Scientist: The starting design is a 75-residue minibinder against a sulfotransferase from Oscillatoriales.

Target: MAKNKEVHILEVVLVPKEDCESLLDFKIDRPQAEAKLNSAEIEFSGWVLGKTLPAIAVEILQGEKIVKTISVSDSRPDVAKVYPDAPSASISGFKEIIDLGEFSGENELTVQAILRDDSIVTIGQVRFQTPESAQVSESPTVISSEKLERARADLERSRQFLEQVKADLAKYEVNP

Starting binder: NLKKLFDKYGGPKELVIKYRSAGISDGNFENILKYFSEEQKKELKKNHEKNKKEMKELLKEYKKLYKLYKKLLNQ

Predicted structure:
């Protein structure tokens, strides 16, 4: 149980939309600045609109490392009402749960939008603090075992996704 | 019908992004390998490469169907 892993969101900063030439508008709905969360699994959600090309993903980075890739595909009819002519406005939302439990101390995440032409636009940063993990580890074996099981679970989720796609595609291969 | 397939997963780029978000990326995978024994690394690498190979094959097939779907929409 991750009850002892509290996350404190210190700051959420958005790049001014005027500085984002290829984006029309965007918002990070969660996490919110100054939130204190009882879990290391936190929601990252919001929406992103491109001016001429749709945003298709949001990526969360620590430095240059990708922590998570989030699809921009959630239904947001509220956004589409405000921006009816923006590309893909009705599916401009993103939402994912991100596990910050492996971080310790104060950290900063960069949030970047990815457009359909693969262009990348930074839209903001999230600074947060976790309890100083008691240690990086006293015993590599104990940490290795937990990381191994998470890695296996992650690979299994990737495999389940592939099996779902394969099953869906098989419906159309029967007809030459 | 093809519409239901592409409503679910989007175009080929969207499918790749959904795959990367579902589990473990190449970058993250390489970062965690250093914590494992050589025997554990062999198991994880084998499974990871199997998934990647299968994804590439599925993506080729998906792209063919997507091109057909776009042609049907443009008629």
């Amino acid at each position: 149980m991750a009850k002892n892993k509290e996350v404190h969101i210190l700051e959420v900063v958005l790049v001014p939309k005027e500085d984002c030439e290829s984006l029309l508008d965007f918002k990070i709905d969660r996490p919110q600045a100054e939130a204190k969360l009882n879990s290391a699994e936190i929601e990252f959600s919001g929406w992103v609109l491109g001016k001429t090309l749709p945003a298709i993903a949001v990526e969360i980075l620590q430095g240059e490392k990708i922590v998570k890739t989030i699809s921009v595909s959630d239904s947001r009819p509220d956004v589409a009402k405000v921006y009816p002519d923006a590309p893909s406005a009705s599916i401009s939302g993103f939402k994912e749960i991100i596990d910050l439990g492996e971080f310790s101390g104060e950290n900063e995440l960069t949030v970047q939008a990815i457009l359909r032409d693969d262009s990348i636009v930074t839209i903001g940063q999230v600074r947060f603090q976790t309890p100083e993990s008691a240690q990086v580890s006293e015993s590599p074996t104990v940490i290795s075992s937990e990381k191994l099981e998470r890695a296996r679970a992650d690979l299994e989720r990737s495999r389940q996704f592939l099996e779902q796609v394969k099953a869906d595609l098989a419906k159309y291969e029967v007809n030459p | 019908n093809l519409k239901k397939l592409f409503d679910k997963y989007g175009g080929p780029k969207e499918l790749v992004i959904k795959y990367r978000s579902a589990g473990i990326s190449d970058g993250n995978f390489e970062n965690i390998l250093k914590y494992f024994s050589e025997e554990q690394k062999k198991e994880l690498k084998k499974n990871h490469e199997k998934n990647k190979k299968e994804m590439k094959e599925l993506l080729k097939e998906y792209k063919k169907l997507y091109k057909l779907y776009k042609k049907l929409l443009n008629q």

How does it sit?

Colleague: All structures and binding outcomes here are predictions from modelled interfaces, not measurements. The binder's four helices meet a long target helix, covering its hydrophobic Leu148, Leu155, Phe161, Leu162, Val165 and Leu169. The binder's second helix also reaches strands around target Ile56 and Thr69, and salt bridges line the edges.

Scientist: What do I24L, in the loop after helix 2, and F29Y, in helix 3, do?

Colleague: Predicted binding stays about the same, so the starting design is kept. Leucine lies against target Asp154 and Leu155 just as the similarly sized isoleucine does. Binder Phe29 only grazes target Leu155, and tyrosine finds no lasting contact.

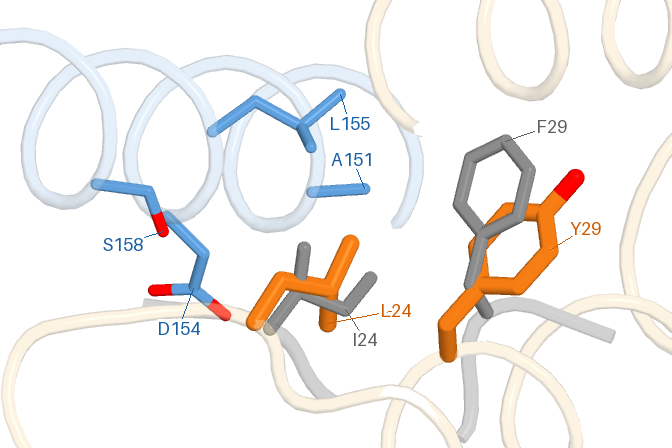
I24L and F29Y near target Asp154 and Leu155, with old side chains gray, new ones orange and target residues blue. Throughout, dashed lines are the polar contacts of just the one model drawn; the discussion ignores those that don't recur across predictions.

Scientist: And L15M in helix 2 with L44I in helix 4?

Colleague: Little change in binding is predicted, and neither is kept. Binder Met15 adds target Val165 to the Phe161 contact, while Ile44 holds target Leu155 but loses Leu148 and Ala151. The gain and loss may offset each other.

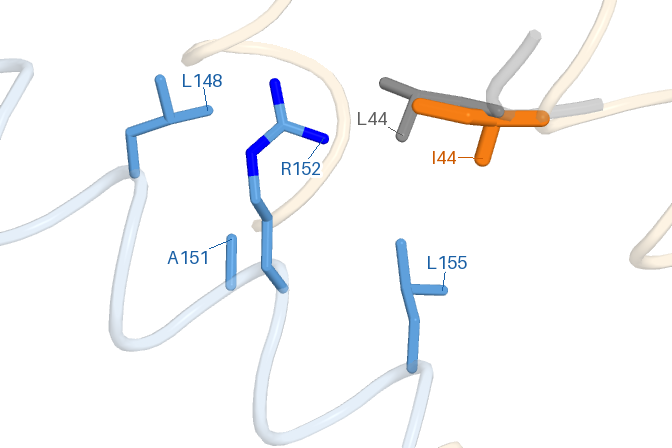
L44I beside target Leu148, Ala151 and Leu155.

Scientist: What about K18A in helix 2 and E61R in helix 4?

Colleague: This candidate is also predicted to bind about as well, and is set aside. Alanine still touches target Phe161. Arginine replaces a repulsion from target Glu173 with a salt bridge and reaches Leu169, yet the pair brings no net benefit.

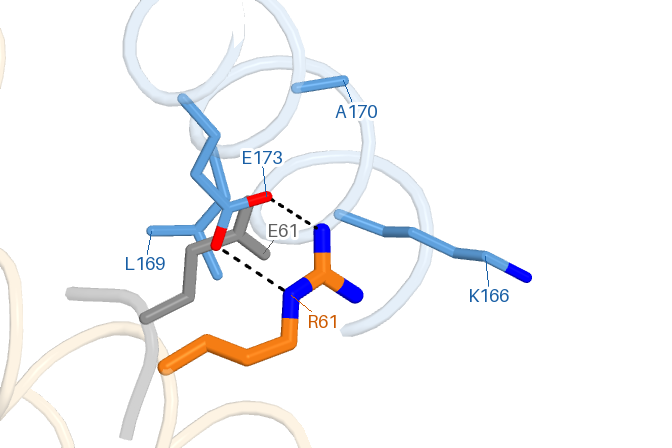
E61R near target Leu169 and Glu173.

Scientist: How do A22K in helix 2 and N28E in helix 3 fare?

Colleague: They are predicted to boost binding, giving a new best design so far. Binder Lys22 keeps alanine's contact with target Phe161 and adds a backbone hydrogen bond to Arg157. Where Asn28 has no steady partner, Glu28 forms a salt bridge with target Lys68, despite nearby Asp154. Either polar link could explain the gain.

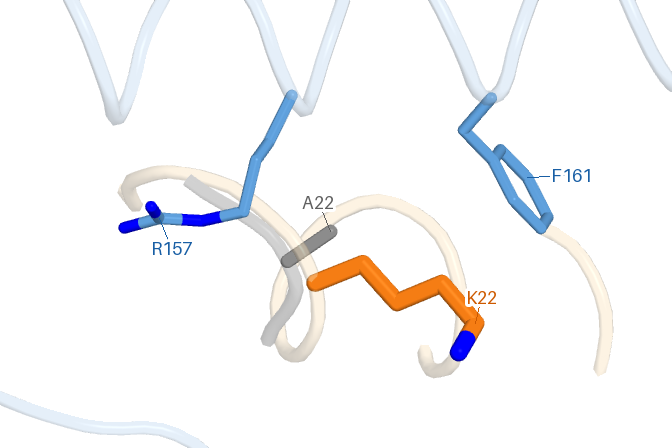
A22K beside target Arg157 and Phe161.

Scientist: From there, what of N1Q at the binder's tip and E54D in helix 4?

Colleague: Predicted binding holds level, so neither carries forward. Glutamine keeps the backbone hydrogen bond to target Tyr172 and also rests against it. The shorter acid at 54 swaps a salt bridge with target Lys166 for one with Arg159, perhaps an even trade.

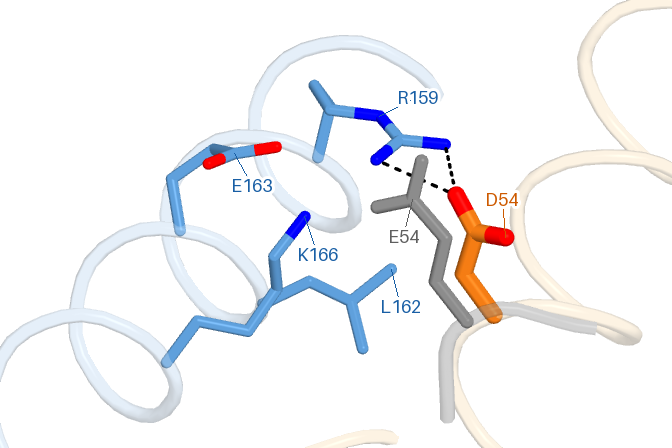
E54D among target Arg159, Glu163 and Lys166.

Scientist: Take K13N in helix 2, with N51E and E54R in helix 4.

Colleague: The trio is predicted to boost binding and is kept. Binder Arg54 pairs with target Glu163, removing a like-charge encounter but giving up the Lys166 bridge. Asn13 trades a salt bridge with target Asp118 for a hydrogen bond to Arg116's backbone. Glu51 loses a hydrogen bond to target Leu155's backbone but stays against Arg159 and Leu162. No single mutation can take the credit.

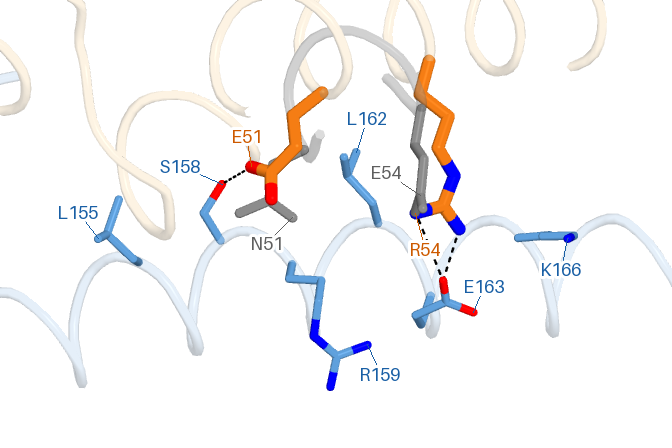
N51E and E54R near target Arg159, Leu162 and Glu163.

Scientist: What happens with K4E in helix 1, plus R54E and Y62F in helix 4?

Colleague: They are predicted to diminish binding and are dropped. Binder position 4 still only brushes target Tyr172, and either ring at 62 meets Leu169. Glu54 faces target Glu163 with a like charge and no salt bridge, which may be the cost in this candidate.

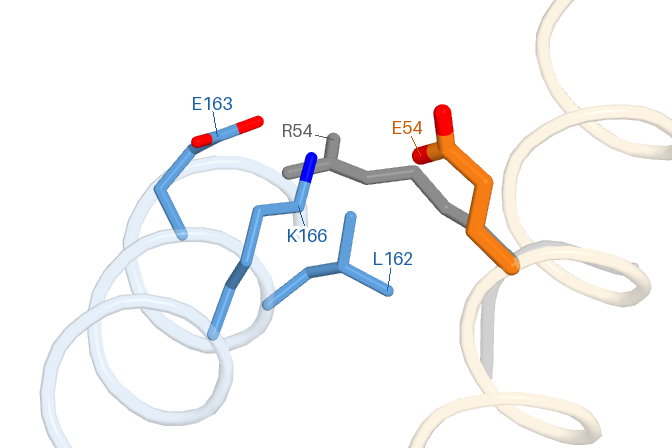
R54E beside target Leu162, Glu163 and Lys166.

Scientist: And F36L, in the loop after helix 3, with E61H?

Colleague: That pair is predicted to diminish binding too, and is left behind. His61 gains a hydrogen bond to target Glu173, where glutamate merely skims Leu169. Leu36 still meets target Leu148, though it may fill that spot less well than an aromatic ring.

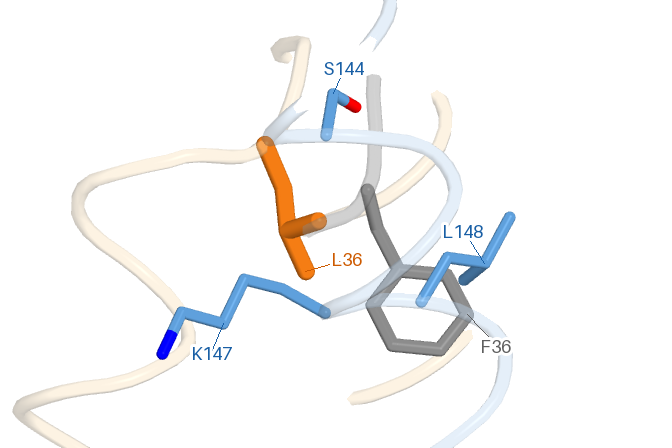
F36L near target Lys147 and Leu148, with the old binder laid onto the new pose.

Scientist: Suppose F29L is combined with E61H and Y62F.

Colleague: Together they are predicted to boost binding, and all three join the best design so far. Their own contacts don't explain it: Leu29 has no steady partner, His61 just skims target Leu169, and Phe62 rests on Leu169 as tyrosine does. New contacts elsewhere, including binder Ile32 with target Glu102 and binder Leu44 with target Ala151, suggest a subtle resettling.

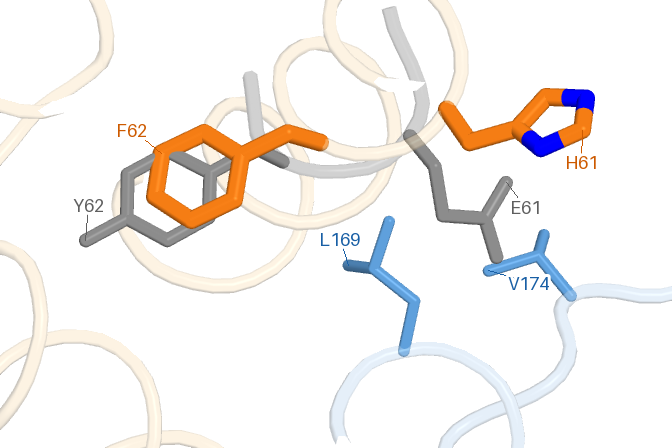
E61H and Y62F near target Leu169 and Val174.

Scientist: What comes of K18M with F62L?

Colleague: They are predicted to diminish binding sharply, so both are discarded. The binder shifts, with position 18 losing target Phe161 and position 62 losing Leu169. Since alanine at 18 is tolerated in an earlier candidate, the lost ring at 62 is a plausible but unproven cause.

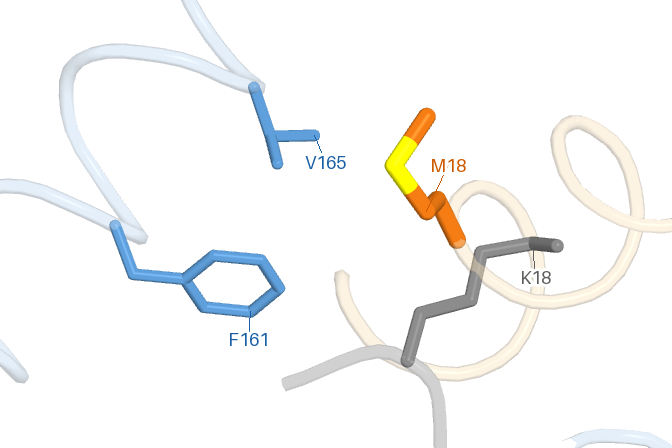
K18M near target Phe161 and Val165.

Scientist: How about N1Y, E28L and H61L?

Colleague: These are predicted to diminish binding greatly, and none stays. Tyr1 and Leu61 gain packing against target Tyr172 and Leu169, respectively, but Leu28 cannot keep glutamate's salt bridge with target Lys68. That loss, with others at target Arg116 and Glu102, may outweigh the added packing.

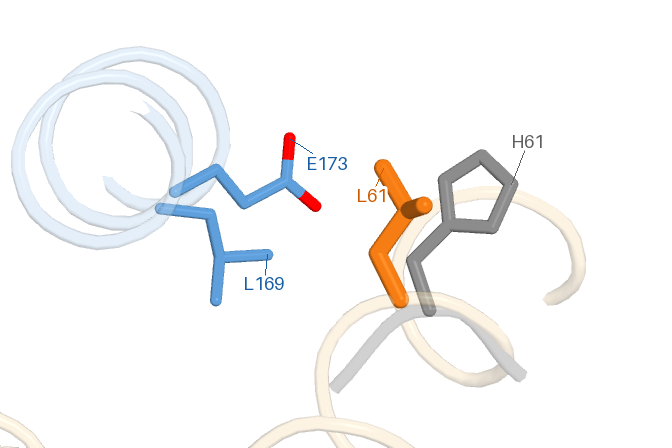
H61L beside target Leu169 and Glu173.

Scientist: What about G23T, in the loop after helix 2, and L58W in helix 4?

Colleague: This candidate is predicted to diminish binding severely and is dropped, with no reliable placement on the target. Binder Leu58 nestles among target Leu162, Val165, Lys166 and Leu169, where tryptophan may be too bulky. Gly23 only grazes target Asp154 and Ser158, but may allow a turn that threonine resists.

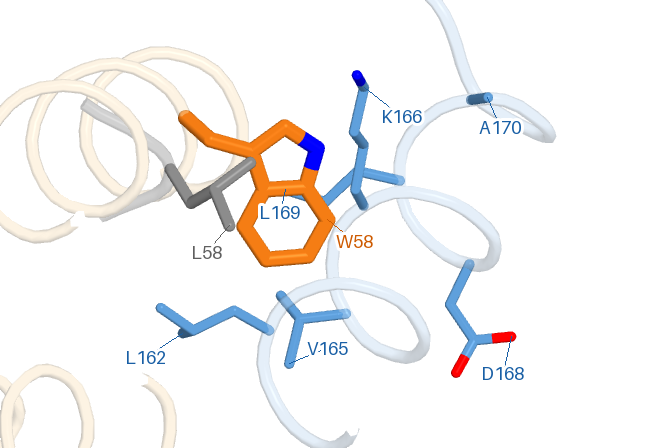
L58W laid onto the earlier design's pose, among target Leu162, Val165, Lys166 and Leu169.

Scientist: And E14H and L15R in helix 2, with E43Q in helix 4?

Colleague: Predicted binding is greatly diminished, so they aren't kept. The new contacts are uncertain, but the mutations remove the acids that pair with target Arg116 and Arg152, and put a charge where binder Leu15 meets hydrophobic target Phe161. Any of these could hurt.

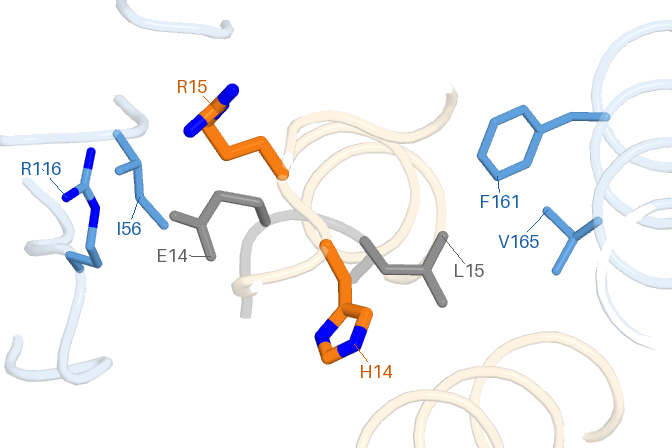
L15R and E14H laid onto the earlier design's pose, near target Ile56, Arg116 and Phe161.

Scientist: What do N13R, R54V and, in helix 3, E30W do?

Colleague: They are predicted to diminish binding steeply and are rejected, with no dependable bound structure. In the best design so far, Asn13 hydrogen-bonds to target Arg116's backbone, Glu30 lies against target Lys65, and Arg54 pairs with target Glu163. Disturbing these polar matches together may be too much.

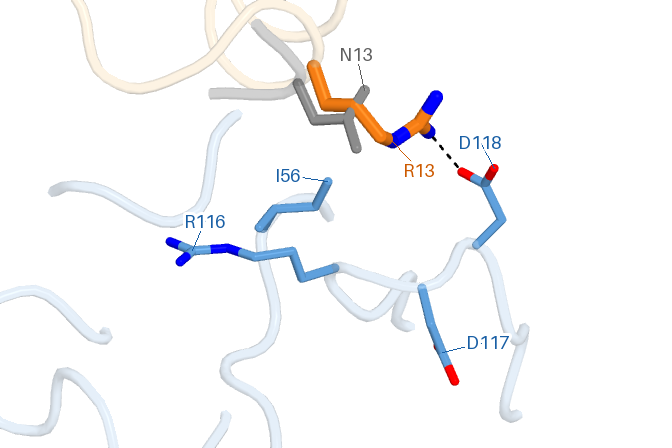
N13R near target Arg116, Asp117 and Asp118.

Scientist: How does F36L fare with F62Y?

Colleague: Binding is predicted to diminish greatly, and neither is adopted. Binder Phe36 sits against target Lys147 and Leu148, and Phe62 against Leu169, so packing at both ends of the long helix is at stake. Where the replacements would sit is unclear.

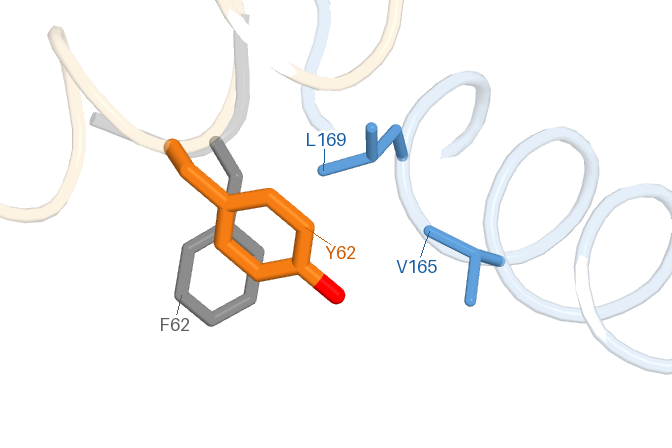
F62Y laid onto the earlier design's pose, beside target Val165 and Leu169.

Scientist: And L2Y in helix 1 with Y35M in helix 3?

Colleague: The pair is predicted to diminish binding sharply and is dropped, its position unresolved. Binder Leu2 touches target Tyr172, while Tyr35 lies against target Ile143 and Lys147 and hydrogen-bonds to Glu102. Methionine lacks both ring and hydroxyl, a plausible cost, though L2Y may contribute.

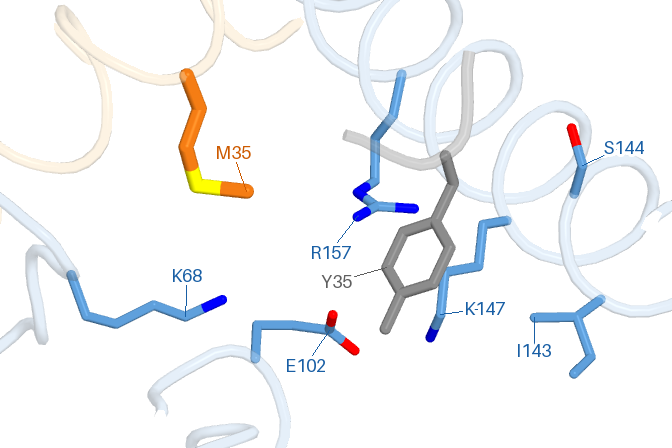
Y35M laid onto the earlier design's pose, near target Glu102, Ile143 and Lys147.

Scientist: What of F36L with its loop neighbor S37T?

Colleague: Again predicted binding is severely diminished, and the candidate, which cannot be placed with confidence, is set aside. Binder Ser37 has no lasting target contact, so suspicion falls on removing Phe36's ring from target Lys147 and Leu148. Every candidate with F36L fares worse, although it never appears alone.

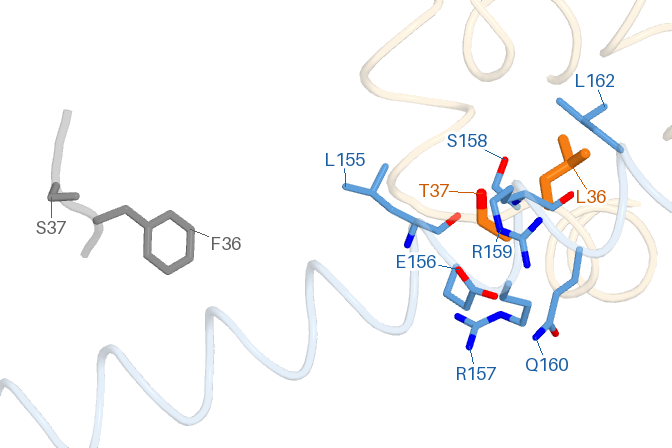
F36L and S37T laid onto the earlier design's pose, with target Leu155, Arg159 and Leu162 drawn.

Scientist: What happens with K46E and R54E, both in helix 4?

Colleague: They are predicted to boost binding, and both are kept. Position 46 has no steady target contact either way. Glu54 gives up arginine's bridge to target Glu163 for one with Arg159, a partner it lacks in the earlier R54E candidate. The value of a charge here seems to depend on its surroundings, and K46E may help indirectly.

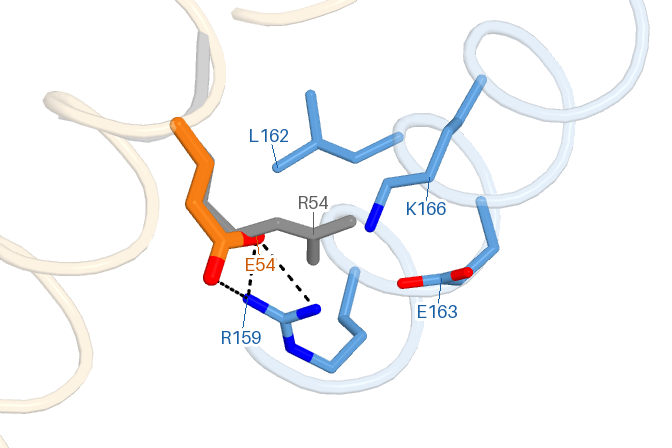
R54E among target Arg159, Leu162 and Glu163.

Scientist: Which design is best overall?

Colleague: That one, which is predicted to bind far better than the start. It carries K13N, A22K, N28E, F29L, K46E, N51E, E61H and Y62F, with position 54 back at its original glutamate.

Final binder: NLKKLFDKYGGPNELVIKYRSKGISDGELENILKYFSEEQKKELKENHEKEKKEMKELLKHFKKLYKLYKKLLNQ

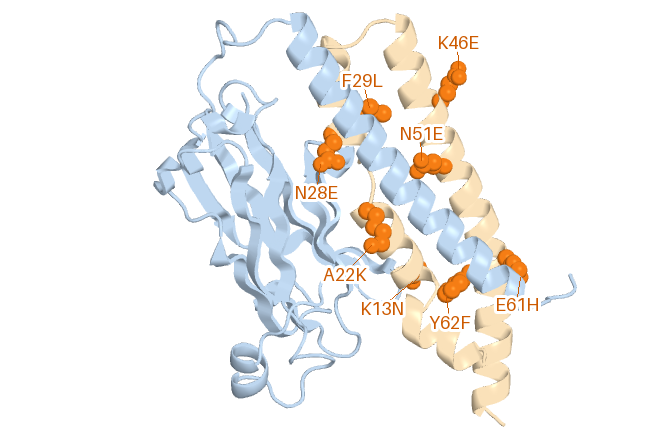
The final complex, with the target pale blue, the binder pale orange and side chains that differ from the start as orange spheres.

Scientist: So what does this target want from a binder?

Colleague: The predictions favor hydrophobic cover along its long helix: binder Tyr9, Leu15 and Tyr19 around target Phe161, Leu58 between target Leu162 and Leu169, and aromatic Tyr35, Phe36 and Phe62 toward the ends. Around that core they favor binder acids facing target bases: Glu14 with Arg116, Glu28 with Lys68, Glu30 with Lys65, Glu43 with Arg152 and Glu54 with Arg159, though arginine also serves at 54 by reaching target Glu163. Binder Asn13 and Lys22 add hydrogen bonds.

They disfavor losing the rings at binder positions 35, 36 and 62, adding bulk at 58, placing a charge at 15, or making the edge acids hydrophobic. Because the mutations always come in groups, each of these preferences remains an inference.